User: The target is an ABM domain-containing protein from Novosphingobium.

Target sequence: MAIGGLVRLVPKPGAEAELLERVRDIVEDVRGEPGNVVAYVLRDDANPDDVLMFELFADDAAIAAHRAAPHSHEKGPKIAALLAKPMESQFVETRESLG

Starting nanobody, numbered sequentially along the chain: EVQLVESGGGLVQPGGSLRLSCAASGRTFLIHAMAWFRQAPGQEREFVAGINEDGDTTLYADSVRGRFTNSRDNSKNTLYLQMNSLRAEDTAVYYCAAMLGLYNFVSAERESYSYWGQGTLVTVSS

Structure prediction before any mutation:
């Protein structure tokens, strides 16, 4: 059962391009994690300046490893500093088996 | 769902010490940061101390730095606040808060925390 979330990032005025660049950068690192199933940077048609991340991980140990990863520690706070409001997360799990 | 339960509040004299605990239950593997906030009568809820999942990043309000120590025991899903050298202005209801997410950071902003405990009263009086 894969676990993850859809995360909405709302940039401060003027931070839109920098936010997208930093999110693309960290998502590339996330795709390299052994426990990552998928990682996408998404555009919300209704709110095109917002950045959405969709990430799934193999299990709870994979999420723990993801949060402990050097890129999460180093890049996460810099992304958080660009936000007009806290990240909004909708956590999900697959109902199907992987594979 | 995450649930947070504080304990350890009480009456203490100025200069005294107390240790607060906050037990987390439910889907705790999503918790990446925990914090203490406090609210004195007539005041807004203010940040006291925060700690990330690994404990390698901690934030303290200036008013408590050097006197309070925030720590967590992930094997027990429990957050602690050791309060030393207590003063009358530390009198407040202390709230435990949790931030869920896929990334490991900590914030002093109240809005970053999605789950809150009921609070535990700390009274510092002579």
């Amino acid at each position: 059962m894969a676990i993850g979330g859809l995360v909405r990032l709302v940039p401060k005025p003027g931070a839109e391009a920098e936010l997208l660049e930093r999110v693309r950068d960290i998502v590339e690192d996330v795709r390299g994690e052994p426990g990552n199933v998928v990682a996408y940077v998404l555009r919300d048609d209704a709110n095109p300046d917002d950045v959405l991340m969709f990430e799934l991980f193999a299990d709870d140990a994979a999420i723990a490893a993801h949060r402990a990863a050097p890129h999460s520690h180093e890049k996460g706070p810099k992304i958080a500093a660009l936000l007009a409001k806290p990240m909004e997360s909708q956590f999900v799990e697959t109902r199907e088996s992987l594979g | 769902e995450v649930q947070l339960v504080e304990s350890g509040g009480g009456l203490v004299q100025p200069g005294g010490s107390l240790r607060l605990s906050c037990a987390a239950s439910g889907r705790t593997f999503l918790i990446h940061a925990m914090a203490w906030f406090r609210q004195a009568p007539g005041q807004e809820r203010e940040f006291v101390a925060g700690i990330n999942e690994d404990g390698d990043t901690t934030l303290y309000a200036d008013s408590v730095r050097g006197r309070f120590t925030n720590s967590r025991d992930n094997s027990k899903n429990t957050l602690y606040l050791q309060m030393n050298s207590l003063r009358a202005e530390d009198t407040a209801v202390y709230y435990c808060a949790a931030m869920l997410g896929l990334y490991n950071f900590v914030s002093a902003e109240r809005e970053s925390y999605s789950y809150w405990g009921q609070g535990t009263l700390v009274t510092v009086s002579s």

Reply: Every structure here, and every gain, loss or neutral effect, is a computational estimate rather than a measurement.

User: The first round swaps two binder residues, His32Gln and Phe105Tyr. His32 in CDR1 rests against the target's Arg67, and Phe105 in CDR3 against its Ala80 and Met87. Should I expect the pair to leave binding intact, or change it?

Reply: Change it, for the better, by prediction, so this design becomes the parent for further swaps. Gln32 only grazes Arg67, while Tyr105 keeps both partners. Nearby, binder Tyr103 gains a backbone hydrogen bond to target Arg67 and trades contact with Ile26 for Met87. Neither swap can be credited alone.

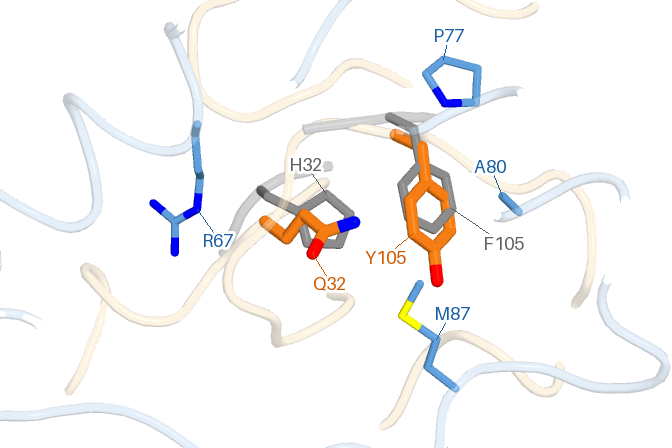
His32Gln and Phe105Tyr, with old side chains gray, new ones orange, and target Arg67, Ala80 and Met87 blue. Only one of the repeated predictions is pictured each time, with dashes for its possible hydrogen bonds; the discussion ignores those that don't recur across predictions.

User: Next come Phe29Tyr and Leu102Phe. Phe29 touches target Ile3, Asp60 and Ile63; Leu102 touches Gly4, Ile63 and Phe91. Do they cost any predicted binding?

Reply: No, they gain predicted binding, and both enter the parent. Tyr29 leaves Ile63 but hydrogen-bonds to target Glu93. Phe102 adds target Phe57, though a backbone hydrogen bond to His66 goes. The new hydroxyl, a better-filled hydrophobic pocket, or both may help.

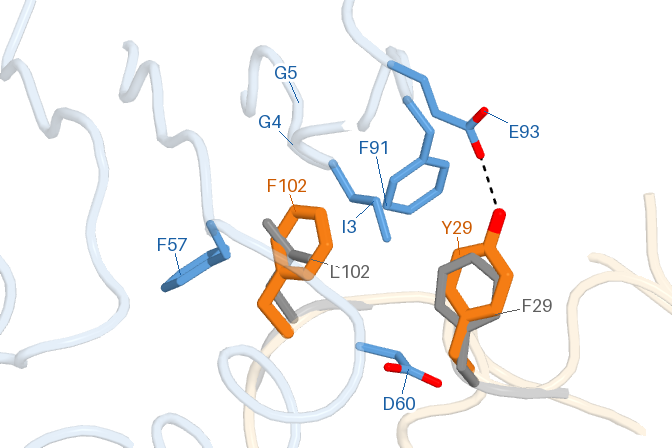
Phe29Tyr and Leu102Phe with target Ile3, Phe57, Asp60, Phe91 and Glu93.

User: Ser112 in CDR3 lies against target Pro86. Might Ser112Gly be expected to bind more poorly?

Reply: Yes, poorer binding is expected, so the parent stays. Glycine hardly reaches Pro86, and binder Glu111 now sits near target Glu88. Lost packing and repulsion between the acids could both contribute.

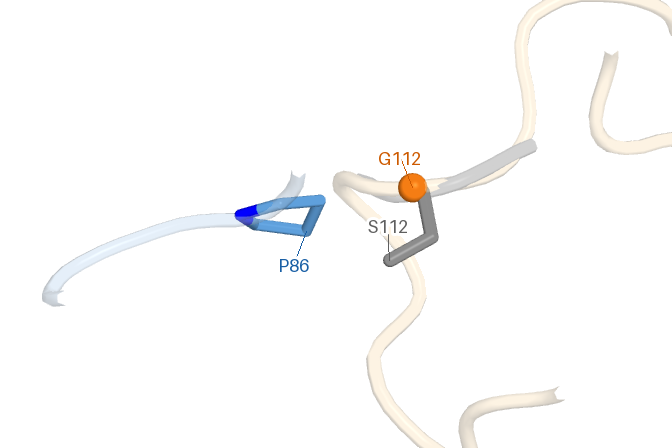
Ser112Gly beside target Pro86.

User: Phe102 sits among target Gly4, Phe57, Ile63 and Phe91. Should I expect Phe102Tyr to leave binding intact, or change it?

Reply: Change it, much for the worse, in the prediction. Tyrosine keeps those neighbours and adds hydrogen bonds with Gly4 and His66, so the contacts don't explain the drop. Perhaps burying a hydroxyl costs more than those bonds repay. Phe102 stays.

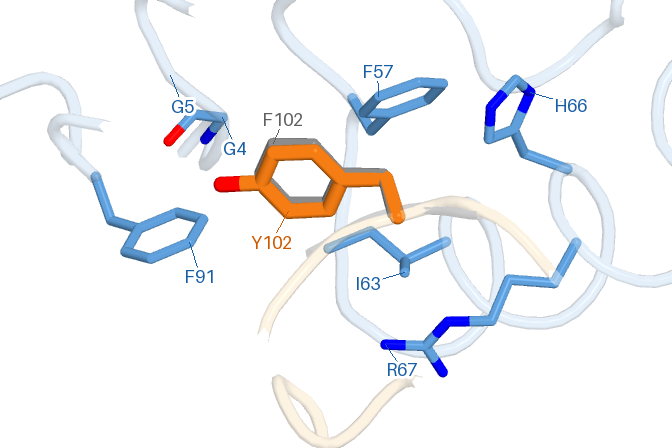
Phe102Tyr among target Gly4, Phe57, Ile63, His66 and Phe91.

User: Leu30 leans on target Phe91, and Glu109 brushes Pro86. Does Leu30Tyr with Glu109Gly cost us anything?

Reply: Yes, predicted binding falls, and neither is kept. Tyr30 holds Phe91, adds target Ile63 and hydrogen-bonds to the backbone of Val92, while Gly109 has no steady contact. These contacts don't make clear which swap hurts.

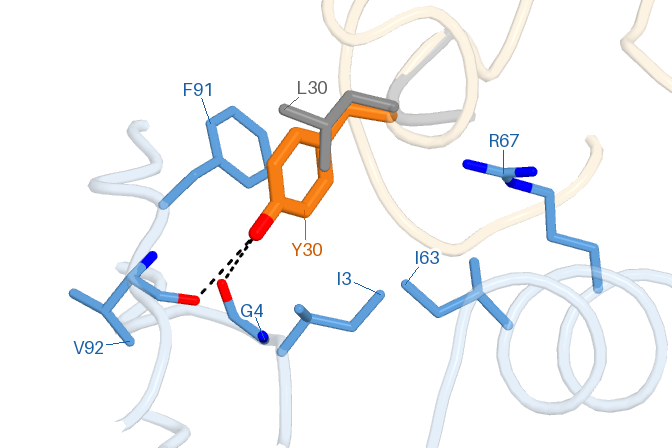
Leu30Tyr with target Ile63, Phe91 and Val92.

User: Tyr29 touches target Ile3 and Asp60 and bonds to Glu93; Ile31 makes a backbone hydrogen bond to Arg67. Might Tyr29Arg with Ile31Leu be expected to bind more poorly?

Reply: Yes, far poorer binding is expected, and the parent stands. Leu31 keeps the backbone bond. Arg29 forms salt bridges with Asp60 and Glu93, but binder Arg27 loses its own to Glu93. The arginines may compete, although Leu31 could share the blame.

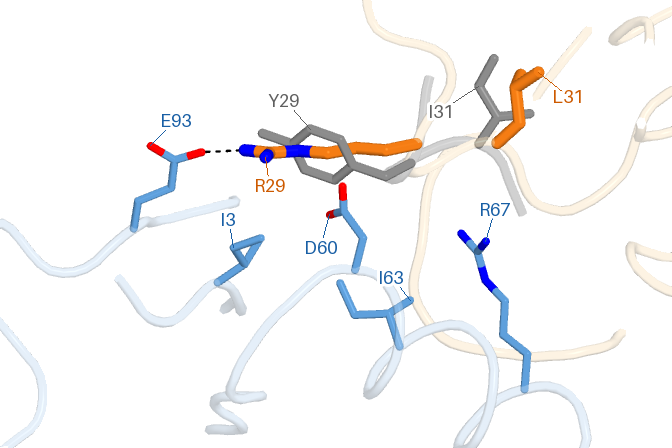
Tyr29Arg and Ile31Leu with target Ile3, Asp60, Arg67 and Glu93.

User: Glu111 only skims target Pro86. Should I expect Glu111Gln to leave binding intact, or change it?

Reply: Leave it intact, as modelled. Glutamine settles more closely against Pro86 without clear benefit, suggesting that the charge matters little here. The parent keeps Glu111.

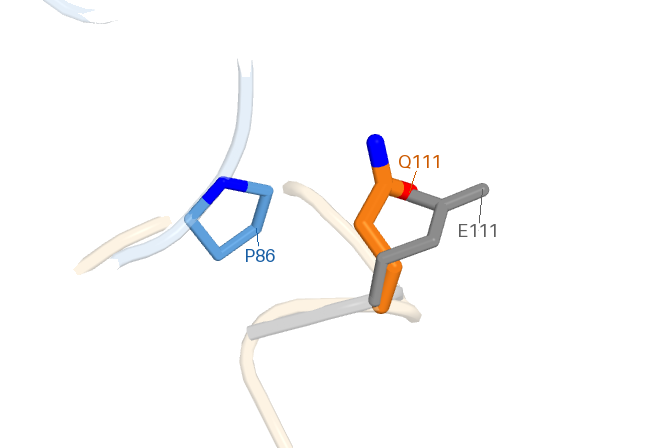
Glu111Gln beside target Pro86.

User: Tyr103 hydrogen-bonds to target Glu55, touches Met87 and makes a backbone bond to Arg67. Does Tyr103Asp cost us anything?

Reply: No, it gains predicted binding and becomes the parent. Asp103 makes only glancing contact with target His66, Arg67 and Met87, so the contacts don't explain the gain. A smaller residue might let the loop seat more easily, or its charge might suit nearby Arg67.

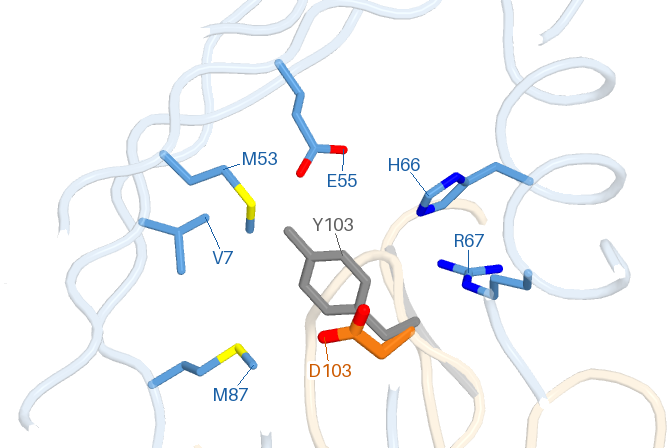
Tyr103Asp with target Glu55, His66, Arg67 and Met87.

User: Ile31 has its backbone bond to target Arg67, and Leu100 presses on Phe91. Might Ile31Val with Leu100Gly be expected to bind more poorly?

Reply: Yes, poorer binding is expected, so both are dropped. Val31 keeps the bond, but Gly100 scarcely meets Phe91, and binder Asn104 loses packing against target Ser72 and His73. Removing leucine's hydrophobic bulk is a plausible cause, though not an isolated one.

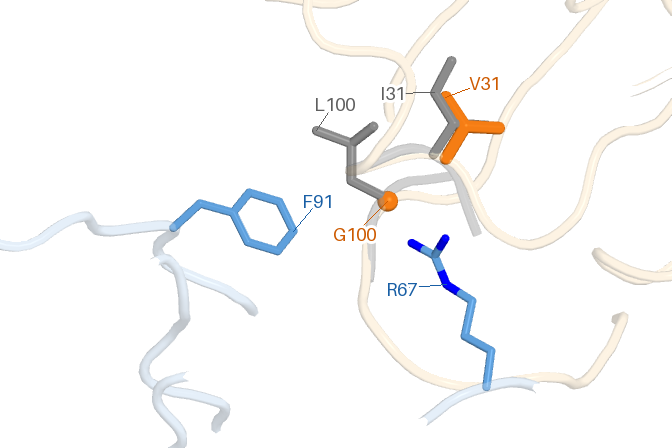
Ile31Val and Leu100Gly with target Arg67 and Phe91.

User: In this parent, Phe102 fills its pocket and makes a backbone bond to target His66. Should I expect Phe102His to leave binding intact, or change it?

Reply: Change it, greatly for the worse, by prediction. No reliable bound arrangement emerges, so there are no new contacts to describe. As with tyrosine, a more polar ring seems ill suited to this pocket. Phe102 remains.

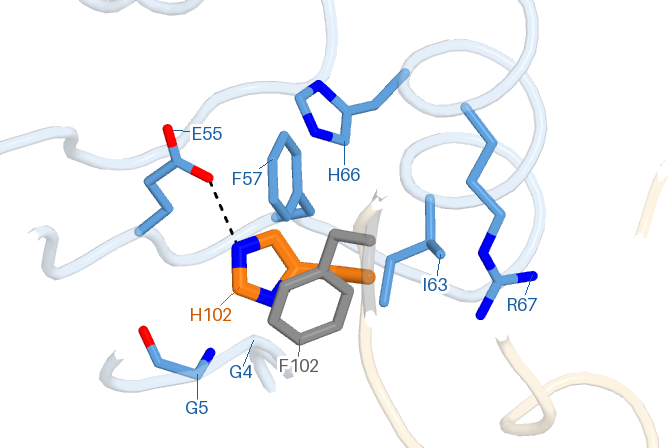
Phe102His with target Gly4, Phe57, Ile63 and His66.

User: Asn104 touches target Ser72 and hydrogen-bonds to His73 and the backbone of Arg67; Tyr105 covers Ala80 and Met87. Does Asn104Ser with Tyr105Ser cost us anything?

Reply: Yes, some predicted binding is lost, and the parent is unchanged. Ser104 merely rests on His73, and Ser105 finds no lasting partner. Serine is probably too short for either job, but the two effects can't be separated.

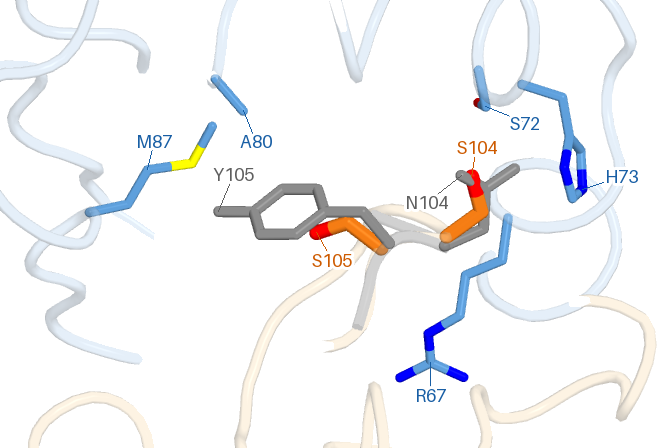
Asn104Ser and Tyr105Ser with target Arg67, Ser72, His73, Ala80 and Met87.

User: Tyr29 spans target Ile3, Asp60 and Glu93. Might Tyr29Leu be expected to bind more poorly?

Reply: Yes, weaker binding is expected, so Tyr29 stays. Leucine keeps Asp60 and the backbone bond to target Arg67 and picks up Ile63, but loses Ile3 and the Glu93 hydrogen bond. Tyrosine's reach and hydroxyl appear useful here.

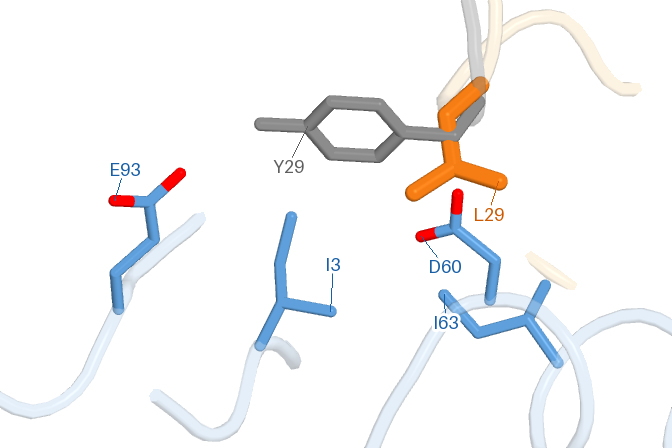
Tyr29Leu with target Ile3, Asp60, Ile63 and Glu93.

User: Tyr29 bonds to target Glu93, while Phe102 nestles against Phe57, Ile63 and Phe91. Should I expect Tyr29Phe with Phe102Ser to leave binding intact, or change it?

Reply: Change it, with a large predicted loss; neither is kept. The binder can't be placed with confidence. Emptying the pocket is the likelier cause, since earlier designs docked with Phe29, but this round doesn't isolate it.

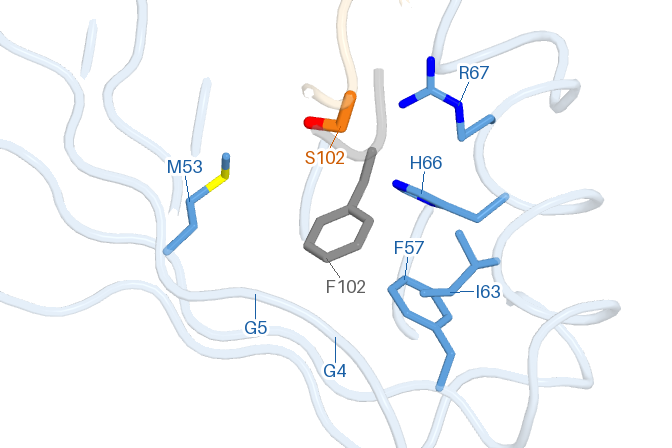
Phe102Ser with target Gly4, Phe57, Ile63 and His66.

User: Now Ile31Val comes with Leu100Ala, where the old residues meet target Arg67 and Phe91 respectively. Does that cost us anything?

Reply: Yes, computed binding drops, and the parent stands. Ala100 still touches Phe91, while Val31 only brushes Arg67. Binder Asp56 also loses its hydrogen bond to target His73, and binder Ser112 its packing on Pro86. Position 100 may need bulk, but both this variant and the glycine one carry Val31, which could itself be responsible.

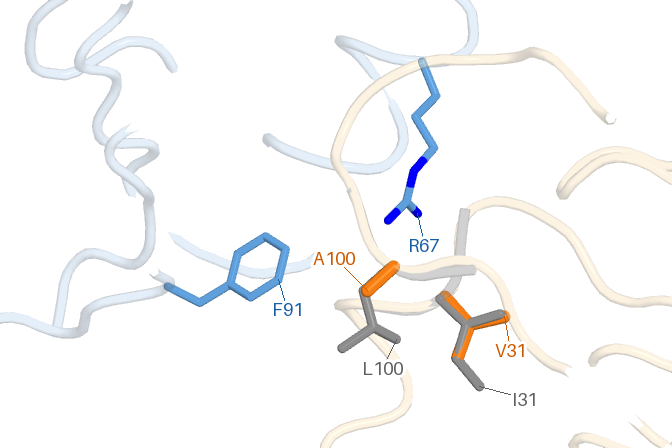
Ile31Val and Leu100Ala with target Arg67 and Phe91.

User: Leu100 and Phe102 both lie against target Phe91. Might Leu100Ser with Phe102Tyr be expected to bind more poorly?

Reply: Yes, much poorer binding is expected, with no dependable model of the complex, so both are discarded. Phe102Tyr alone is already very unfavorable in an earlier parent, and serine may further weaken this hydrophobic patch.

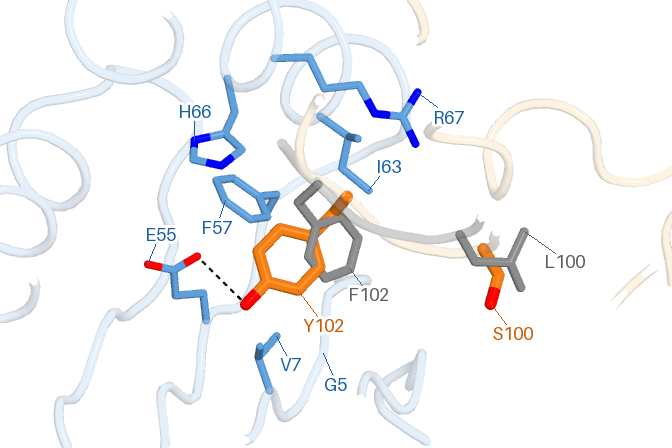
Leu100Ser and Phe102Tyr with target Phe57, Ile63, His66 and Arg67.

User: Tyr29 reaches target Ile3, Asp60 and Glu93, and Glu53 in CDR2 lies along target Arg67. Should I expect Tyr29Leu with Glu53Trp to leave binding intact, or change it?

Reply: Change it, for the worse, as modelled; the parent stays. Leu29 again loses Ile3 and Glu93, while Trp53 maintains contact with Arg67. Tyr29Leu could account for the decline, leaving tryptophan's own effect uncertain.

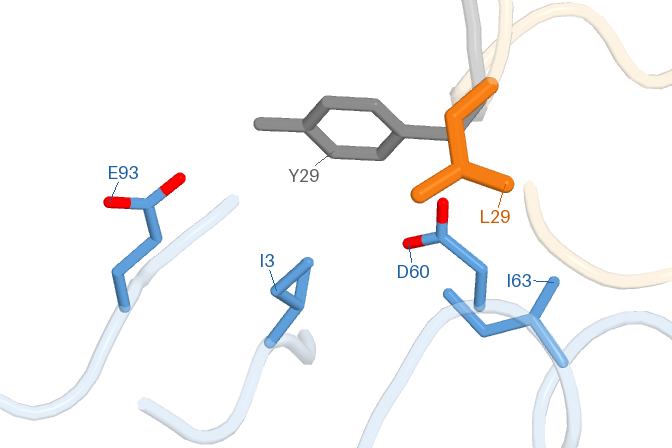
Tyr29Leu with target Ile3, Asp60, Ile63 and Glu93.

User: Gly101 makes a backbone hydrogen bond to target Arg67. Does Gly101Ile cost us anything?

Reply: Yes, a great deal of predicted binding is lost, and no convincing docked position remains. The loop may have no room for a side chain here, or may need backbone angles that favor glycine. Gly101 is retained.

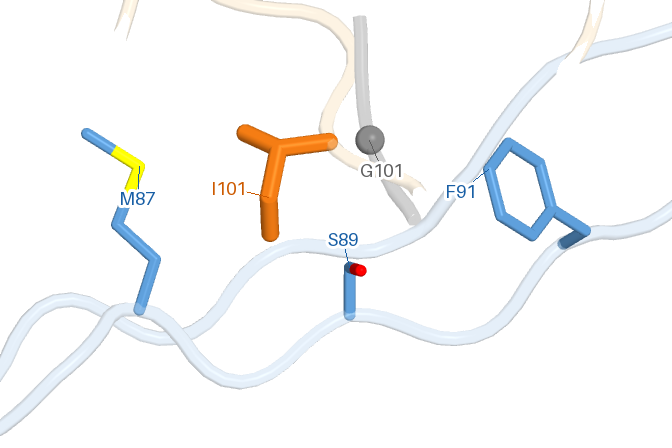
Gly101Ile near target Met87, Ser89 and Phe91.

User: Gly101 has that bond to target Arg67, and Glu111 now rests on Pro86. Might Gly101Ser with Glu111Tyr be expected to bind more poorly?

Reply: Yes, far poorer binding is expected, again without a trustworthy placement, and neither is kept. Even a small side chain at 101 may disrupt the loop, although Tyr111 could contribute.

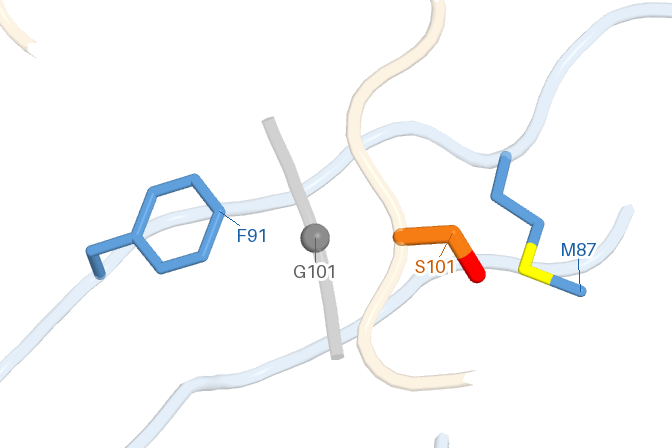
Gly101Ser near target Met87 and Phe91.

User: Which design comes out best overall?

Reply: The parent from round eight, carrying Phe29Tyr, His32Gln, Leu102Phe, Tyr103Asp and Phe105Tyr. It is predicted to bind far better than the start, with moderate confidence in its interface.

Its sequence: EVQLVESGGGLVQPGGSLRLSCAASGRTYLIQAMAWFRQAPGQEREFVAGINEDGDTTLYADSVRGRFTNSRDNSKNTLYLQMNSLRAEDTAVYYCAAMLGFDNYVSAERESYSYWGQGTLVTVSS

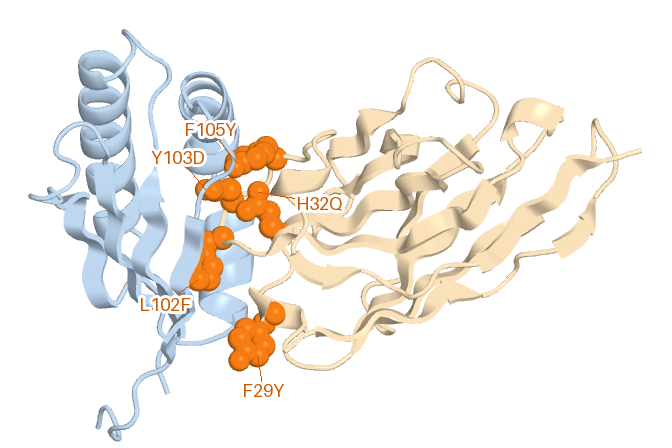
The final complex, with the target pale blue, the binder pale orange and side chains that differ from the start as orange spheres.

User: What does this target want from a binder?

Reply: The predictions favor a nonpolar aromatic ring at binder position 102, among target Gly4, Phe57, Ile63 and Phe91, with glycine before it at 101. They favor tyrosine at 29, reaching target Ile3 and Glu93, aspartate over tyrosine at 103, and serine over glycine at 112, against target Pro86. Target Arg67 gathers backbone hydrogen bonds from binder positions 29, 31 and 101.

Paired swaps give weaker support for keeping binder Leu30 and Leu100 on target Phe91, binder Asn104 bonded to target His73, and a ring at 105 over target Ala80 and Met87. Binder position 111 accepts glutamate or glutamine.

The predictions argue against polar residues at 102, side chains at 101 and, more tentatively, an arginine at 29 beside binder Arg27. Extra hydrogen bonds or salt bridges alone don't ensure better predicted binding to this target.